User: What chemical problem does this site on the Halobacterial output domain-containing protein from Haloarcula pose for a nanobody?

Target: MKRPVDPSTPVHIAVKETIAALEDCHPTQLGSLEMVVDGERLDAVLDAPSEELPMLFQYCGYTVSVDDTGTLCVEN

Starting nanobody: QVQLQESGGGLVQAGGSLRLSCAASGNSVSRLAVGWYRQAPGKEREFVAGINSGGTNYADSVKGRFTISRDNAKNTVYLQMNSLKPEDTAVYYCAALDYDSIADYWGQGTQVTVSS

Predicted starting complex, target first:
Amino acid sequence: MKRPVDPSTPVHIAVKETIAALEDCHPTQLGSLEMVVDGERLDAVLDAPSEELPMLFQYCGYTVSVDDTGTLCVEN
Amino acid sequence: QVQLQESGGGLVQAGGSLRLSCAASGNSVSRLAVGWYRQAPGKEREFVAGINSGGTNYADSVKGRFTISRDNAKNTVYLQMNSLKPEDTAVYYCAALDYDSIADYWGQGTQVTVSS
């Protein structure tokens, strides 16, 4: 699944809400995101140099990436 | 850092009502996604109701009886529980997802006991 990240939404929220929608649950039901990724780095990802992108991590059984166009990709 | 304090639990007869409060500090409730959970003795904790920027949602077992809402002026999220049943007996917890921090937060819990 691919979705653009709204610039007004923090990236960590976009990740949790996207996966909560896939799991048909409330985002507070998901495991702690800070256990799998640095929150400051994640929320600054859209400002990162293109050479350091995409940012990739595993969360809730999904592979999560954010690329240099601000696209969130969530795959299982 | 967000802190959550539940209140409003107690003993009530079946068919009665209670309103639980989840008072937040450290951020505005408008910047939080808040969920209510409950855990009965010997059971796993289960989702009850949630509120976020996209709206509200409820577990099937409480739809039509429970209502989640928030009051930005009091910085509090409420769970109005109507038509209570003995199977609603549990410790109720609120949990929050902070828009401004990657961390999750939990309250200490409040006991709800419904007698038949």
């Amino acid at each position: 699944m691919k979705r653009p990240v709204d610039p007004s939404t923090p990236v960590h929220i976009a990740v949790k809400e996207t996966i909560a929608a896939l799991e048909d649950c409330h985002p507070t039901q998901l495991g702690s995101l800070e256990m799998v990724v640095d929150g400051e780095r994640l929320d600054a990802v859209l400002d990162a140099p293109s050479e350091e992108l995409p940012m990739l991590f595993q969360y809730c059984g999904y592979t999560v990436s954010v690329d240099d166009t601000g696209t969130l990709c969530v795959e299982n | 850092q967000v802190q959550l304090q539940e209140s409003g639990g107690g003993l009530v007869q079946a068919g009665g009502s209670l309103r639980l409060s989840c008072a937040a500090s450290g951020n505005s409730v408008s910047r939080l996604a808040v969920g209510w959970y409950r855990q009965a003795p010997g059971k796993e904790r289960e989702f009850v109701a949630g509120i976020n920027s996209g709206g509200t949602n409820y577990a099937d077992s409480v739809k039509g009886r429970f209502t989640i809402s928030r009051d930005n002026a009091k910085n509090t999220v409420y769970l109005q529980m109507n038509s209570l049943k003995p199977e609603d007996t549990a410790v109720y917890y609120c949990a929050a997802l902070d828009y401004d921090s990657i961390a999750d937060y939990w309250g200490q819990g409040t006991q709800v006991t419904v007698s038949s």

Advisor: The target is acidic overall, and the site mixes charged, polar and nonpolar groups across helices and loops. A binder must repay the cost of stripping water from them. All structures and binding effects here are computational predictions, not measurements. Numbering is sequential along each chain, with no antibody scheme.

User: Beginning in the nanobody's CDR1, what does p.Gly35Arg do?

Advisor: It is expected to reduce affinity. Neither the starting design nor this variant has a reliable pose, so contacts cannot explain why. The start remains the current lead.

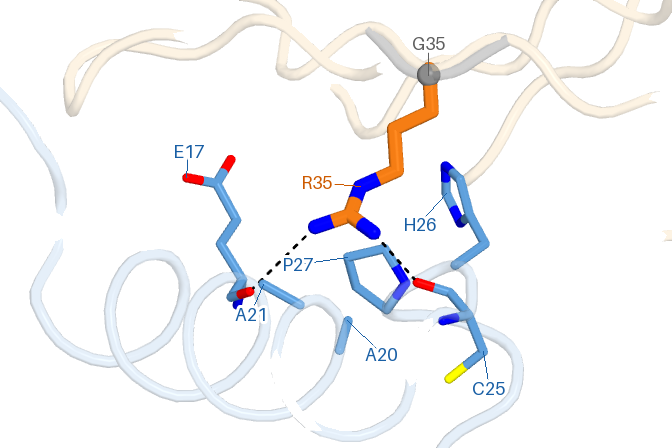
The p.Gly35Arg change near target Glu17, His26 and Pro27, with the old residue overlaid in gray, the new in orange and the target in blue. In every panel, a dashed line is a polar contact in that particular model; the description keeps to bonds found in a majority of the models.

User: And p.Ala33Ser, in the same loop?

Advisor: Predicted affinity is about the same. The added hydroxyl leaves the pose uncertain, and the change is dropped.

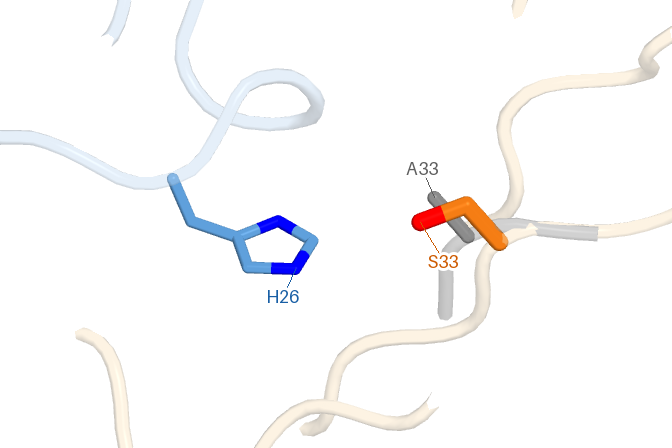
The p.Ala33Ser change beside target His26.

User: What about p.Ile51Gly in CDR2?

Advisor: Little difference in affinity is expected. Removing the branched side chain gives no dependable pose either, so the current lead stands.

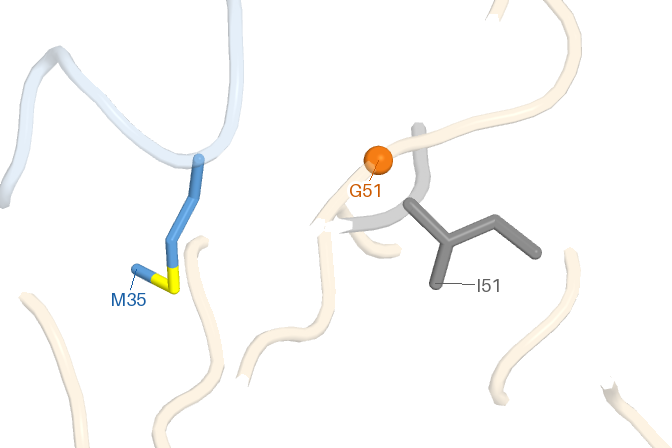
The p.Ile51Gly change near target Met35.

User: How does p.Asn57Lys/p.Leu97Glu fare?

Advisor: This pair is expected to enhance affinity and becomes the current lead. A credible pose emerges: CDR2's Lys57 forms a salt bridge with target Asp24 and rests against Cys25 and His26, while CDR3's Glu97 lies against target Ile13 and Lys16. Complementary charge plausibly helps, but neither change is tested alone.

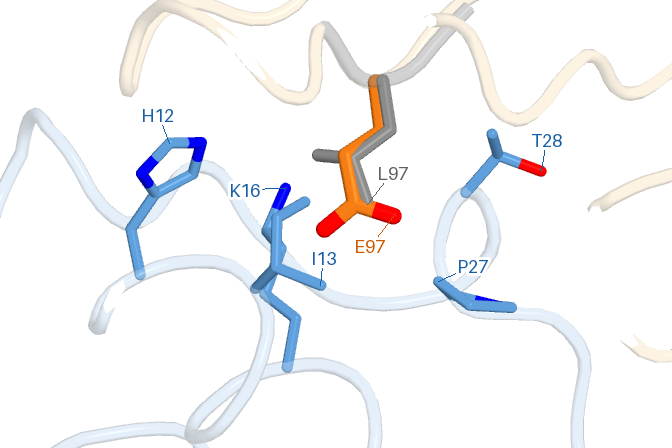
The p.Leu97Glu change among target Ile13, Lys16 and Pro27.

User: What happens with p.Ile51Asn?

Advisor: Affinity is expected to rise greatly, and the change is kept. Both residues hydrogen-bond to target His26 through their backbone, so the difference appears elsewhere. Binder Val34 gains a backbone hydrogen bond to His26, and binder Asn52 and Ala95 meet target Pro27 and Thr28 respectively, though Lys57 leaves His26. The nanobody may be seating itself better.

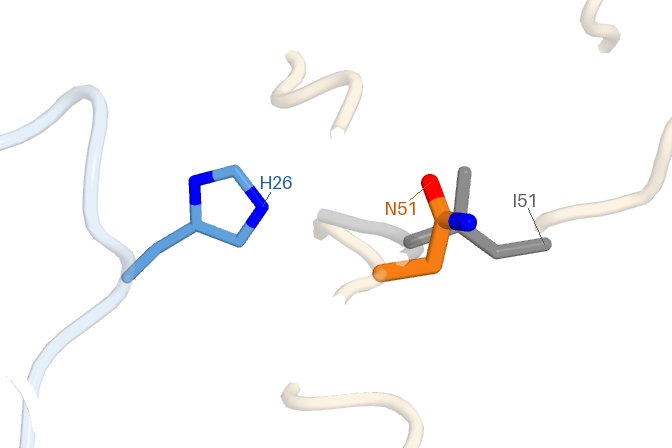
The p.Ile51Asn change beside target His26.

User: And p.Asn51Tyr at that position?

Advisor: It is expected to enhance affinity, making this variant the current lead. The backbone bond to target His26 persists and the ring adds no evident contact, leaving the gain unexplained.

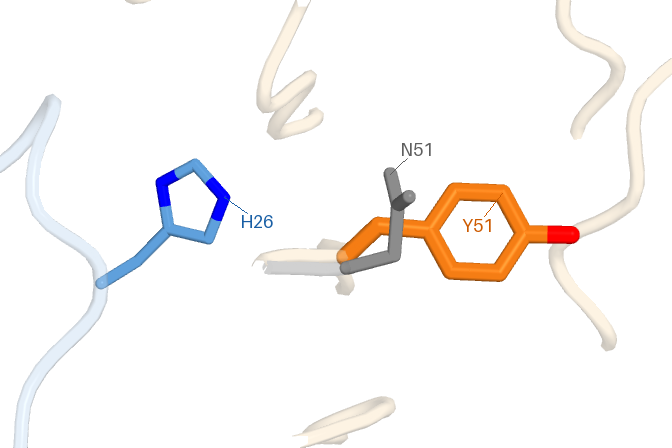
The p.Asn51Tyr change beside target His26.

User: What does p.Gly50Phe/p.Asn52Arg do in CDR2?

Advisor: A large drop in affinity is predicted, so both are discarded. In the current lead, Gly50 grazes target His26, while Asn52 hydrogen-bonds to target Glu17 and touches Pro27. The variant has no reliable pose. Either larger side chain might crowd this patch.

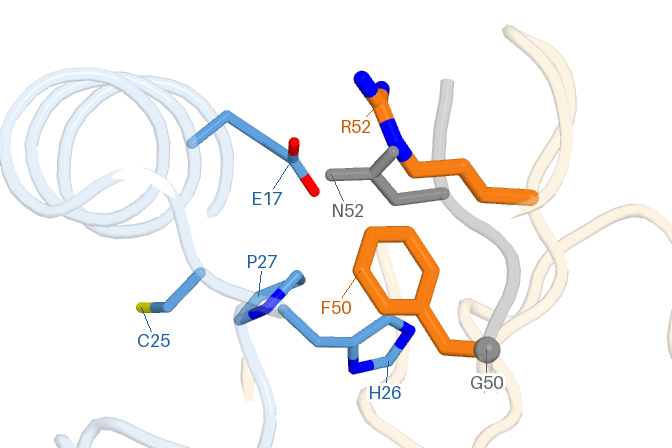
The p.Gly50Phe/p.Asn52Arg changes, overlaid on the earlier pose near target Glu17, His26 and Pro27.

User: How about p.Gly35Thr/p.Asp104Asn?

Advisor: The pair is expected to reduce affinity sharply and is dropped. Gly35 lies just within reach of target His26 and Thr28, and CDR3's Asp104 forms a salt bridge with target Lys16. After the changes, the pose is uncertain. Neutral asparagine cannot supply that charge pairing, though threonine's bulk could also matter.

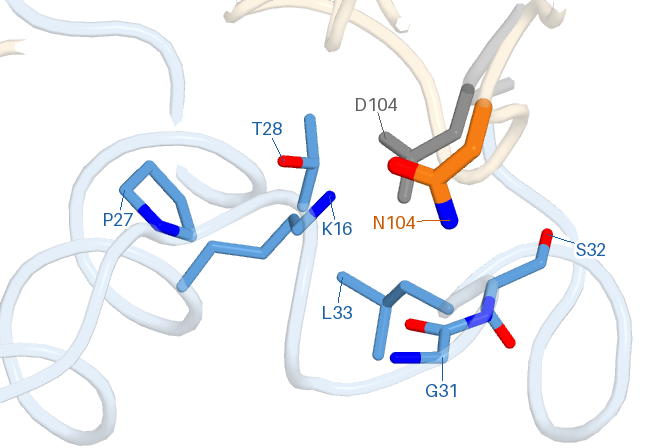
The p.Asp104Asn change, overlaid on the earlier pose near target Lys16, Pro27 and Thr28.

User: What is the effect of p.Ala95Val in CDR3?

Advisor: Much weaker binding is expected, so alanine stays. Both residues press against target Thr28. With that contact unchanged, the cause is unclear, but valine's two extra carbons may overfill a snug space.

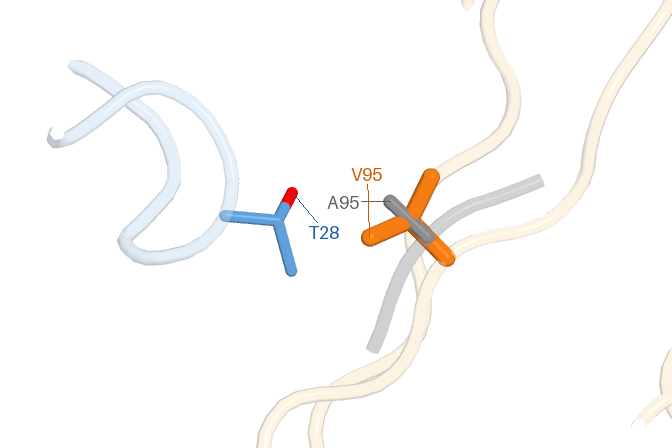
The p.Ala95Val change beside target Thr28.

User: And p.Tyr51Pro/p.Tyr99Phe?

Advisor: Together they are expected to reduce affinity greatly, and neither is kept. Tyr51 has its backbone bond to target His26. CDR3's Tyr99 hydrogen-bonds to the target's Ser8 backbone, contacts Pro10 and Ile13, and bonds to His12 through its own backbone. No dependable pose survives. Proline lacks a backbone NH and restricts the loop, while phenylalanine lacks the hydroxyl; their effects cannot be separated.

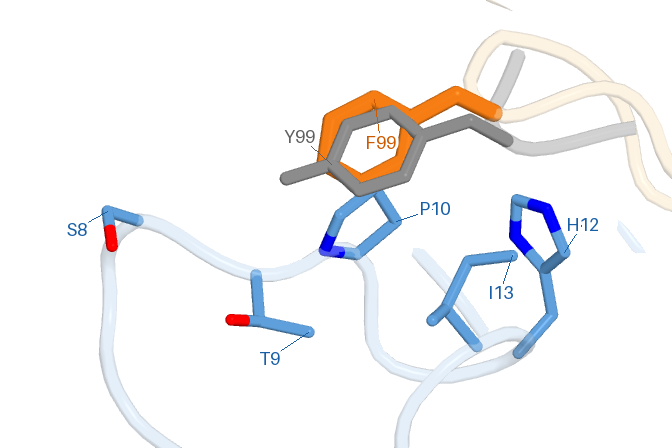
The p.Tyr99Phe change near target Ser8, Pro10, His12 and Ile13.

User: What follows from p.Asn52Tyr/p.Asp104Ile?

Advisor: Predicted affinity falls steeply, leaving the current lead in place. Tyr52 lies against target His26 and Pro27 but lacks asparagine's hydrogen bond to Glu17. Ile104 only brushes target Lys16, Thr28 and Leu30, giving up the salt bridge, and binder Glu97 loses touch with target Pro27. Nonpolar contact seems a poor substitute for these polar pairings.

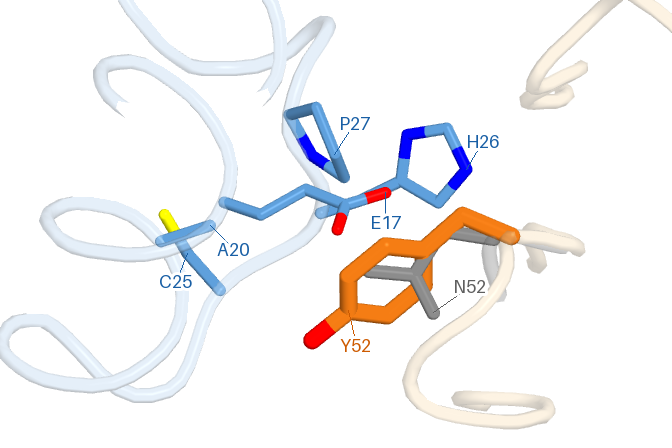
The p.Asn52Tyr change near target Glu17, His26 and Pro27.

User: What about p.Tyr99His/p.Ala103Phe in CDR3?

Advisor: This variant is expected to enhance affinity and becomes the current lead. His99 keeps the contact with target Pro10 and the backbone bond to His12, but gives up Ser8 and Ile13. Phe103 packs against target Glu34, which alanine hardly reaches. The ring may cover glutamate's hydrocarbon portion, though either change could be responsible.

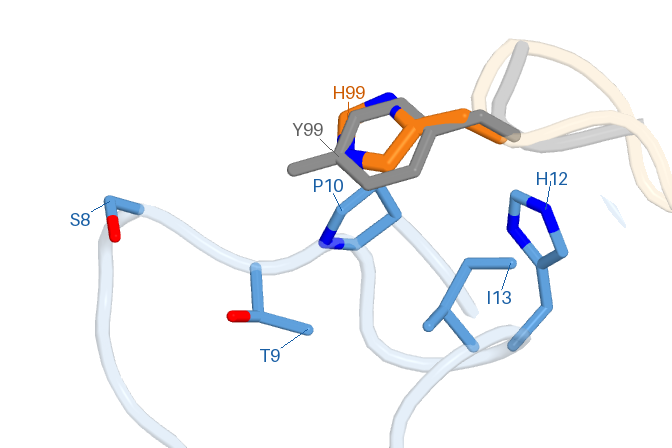
The p.Tyr99His change near target Ser8, Pro10, His12 and Ile13.

User: How does p.Ser53Arg/p.Asp104Gly compare?

Advisor: It is expected to reduce affinity severely and is set aside. CDR2's Ser53 hydrogen-bonds to target Glu17, and Asp104 pairs with target Lys16; the variant has no trustworthy pose. Arginine could in principle bind glutamate but may be too long here, while glycine removes the acid altogether.

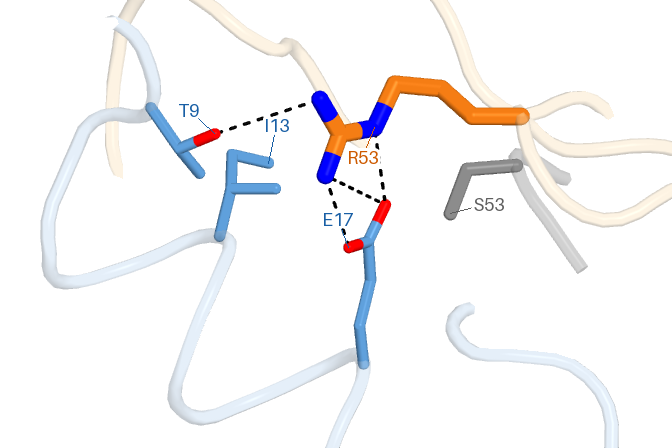
The p.Ser53Arg change near target Thr9, Ile13 and Glu17.

User: And p.Asp100Arg, in CDR3?

Advisor: A large loss of affinity is expected, so aspartate stays. Either residue only skims target His12. Elsewhere, binder Glu97 gains a salt bridge with target Lys16, while binder Ser53 loses its bond to target Glu17. The charge reversal may shift the loops unfavorably, despite the target's overall acidity.

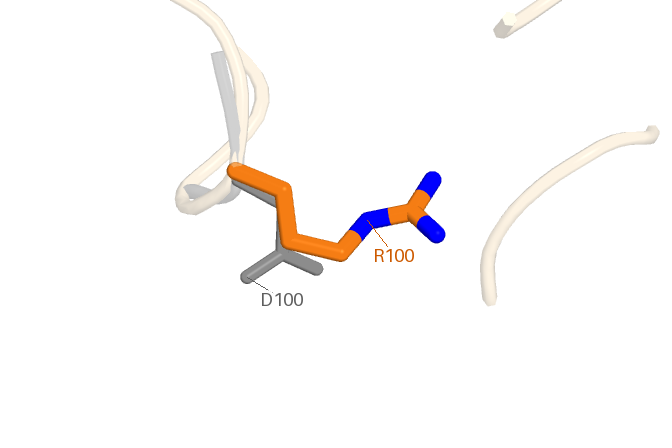
The p.Asp100Arg change, with no target residue close enough to be drawn.

User: What does p.Tyr51Trp/p.Glu97Val do?

Advisor: It is expected to reduce affinity greatly and is not carried forward. The backbone bond from position 51 to target His26 disappears, with tryptophan just grazing target Met35. Glu97 contacts target Ile13 and Pro27, near the like-charged Glu17; valine meets Met35 instead. Binder Asn52 also stops packing against Glu17. The nanobody appears displaced, so removing a possible repulsion brings no net benefit.

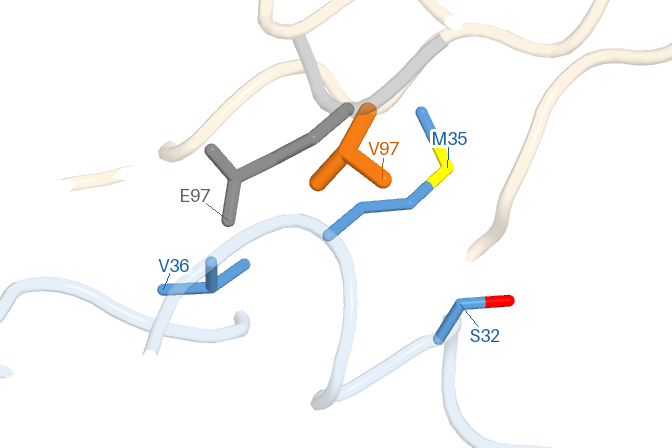
The p.Glu97Val change near target Ser32, Met35 and Val36, with the old binder overlaid on the new pose.

User: And p.Ala96Asn in CDR3?

Advisor: Affinity is predicted to fall sharply, so the current lead holds. Ala96 lightly touches target Thr28, whereas asparagine leaves no reliable pose. A larger polar group may fit poorly there.

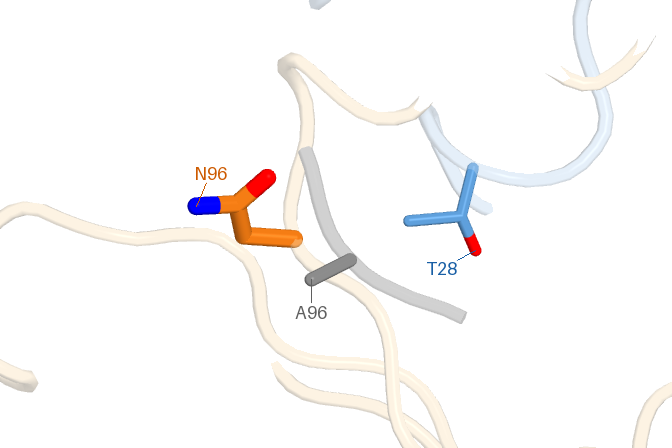
The p.Ala96Asn change beside target Thr28.

User: Which design is best overall, and what does this target want?

Advisor: The best carries p.Ile51Tyr/p.Asn57Lys/p.Leu97Glu/p.Tyr99His/p.Ala103Phe. It has a confidently modelled interface and is expected to bind far more strongly than the start.

Final nanobody: QVQLQESGGGLVQAGGSLRLSCAASGNSVSRLAVGWYRQAPGKEREFVAGYNSGGTKYADSVKGRFTISRDNAKNTVYLQMNSLKPEDTAVYYCAAEDHDSIFDYWGQGTQVTVSS

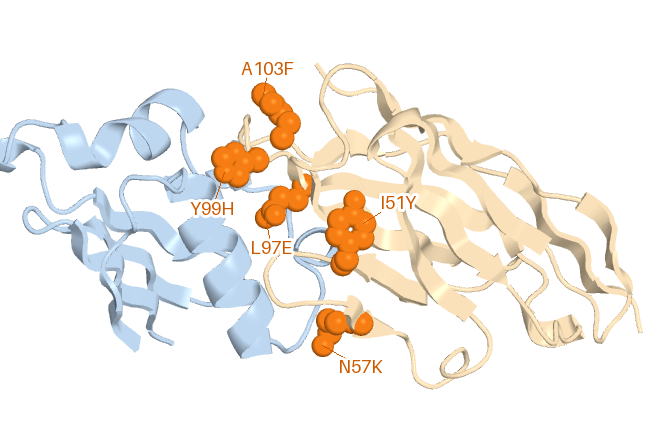
The whole final complex, with the target pale blue, the binder pale orange and side chains that differ from the start as orange spheres.

The predictions favor well-placed polar partners: binder Lys57 for target Asp24, Asp104 for target Lys16, and short hydrogen-bonding side chains, Asn52 and Ser53, for target Glu17. Backbone bonds join binder Val34 and Tyr51 to target His26, and binder Asp98, His99 and Ser101 to target His12. Tyrosine is the best residue tried at 51, for reasons the contacts leave open.

Packing completes the interface. The binder's framework Tyr37 meets target Thr28 and Gln29, hydrogen-bonding to both, while framework Phe47 covers His26 and Gln29. In CDR3, Glu97 rests on target Ile13 and Pro27, His99 on Pro10, Ile102 on Leu33, Glu34 and Gly39, and Phe103 on Glu34.

The predictions favor keeping binder Ala95 and Ala96 small beside target Thr28 and avoiding arginine at 100. On less direct evidence from paired changes, they also argue against bulk at binder positions 35, 50, 52 and 53, proline or tryptophan at 51, and removing the acids at 97 and 104.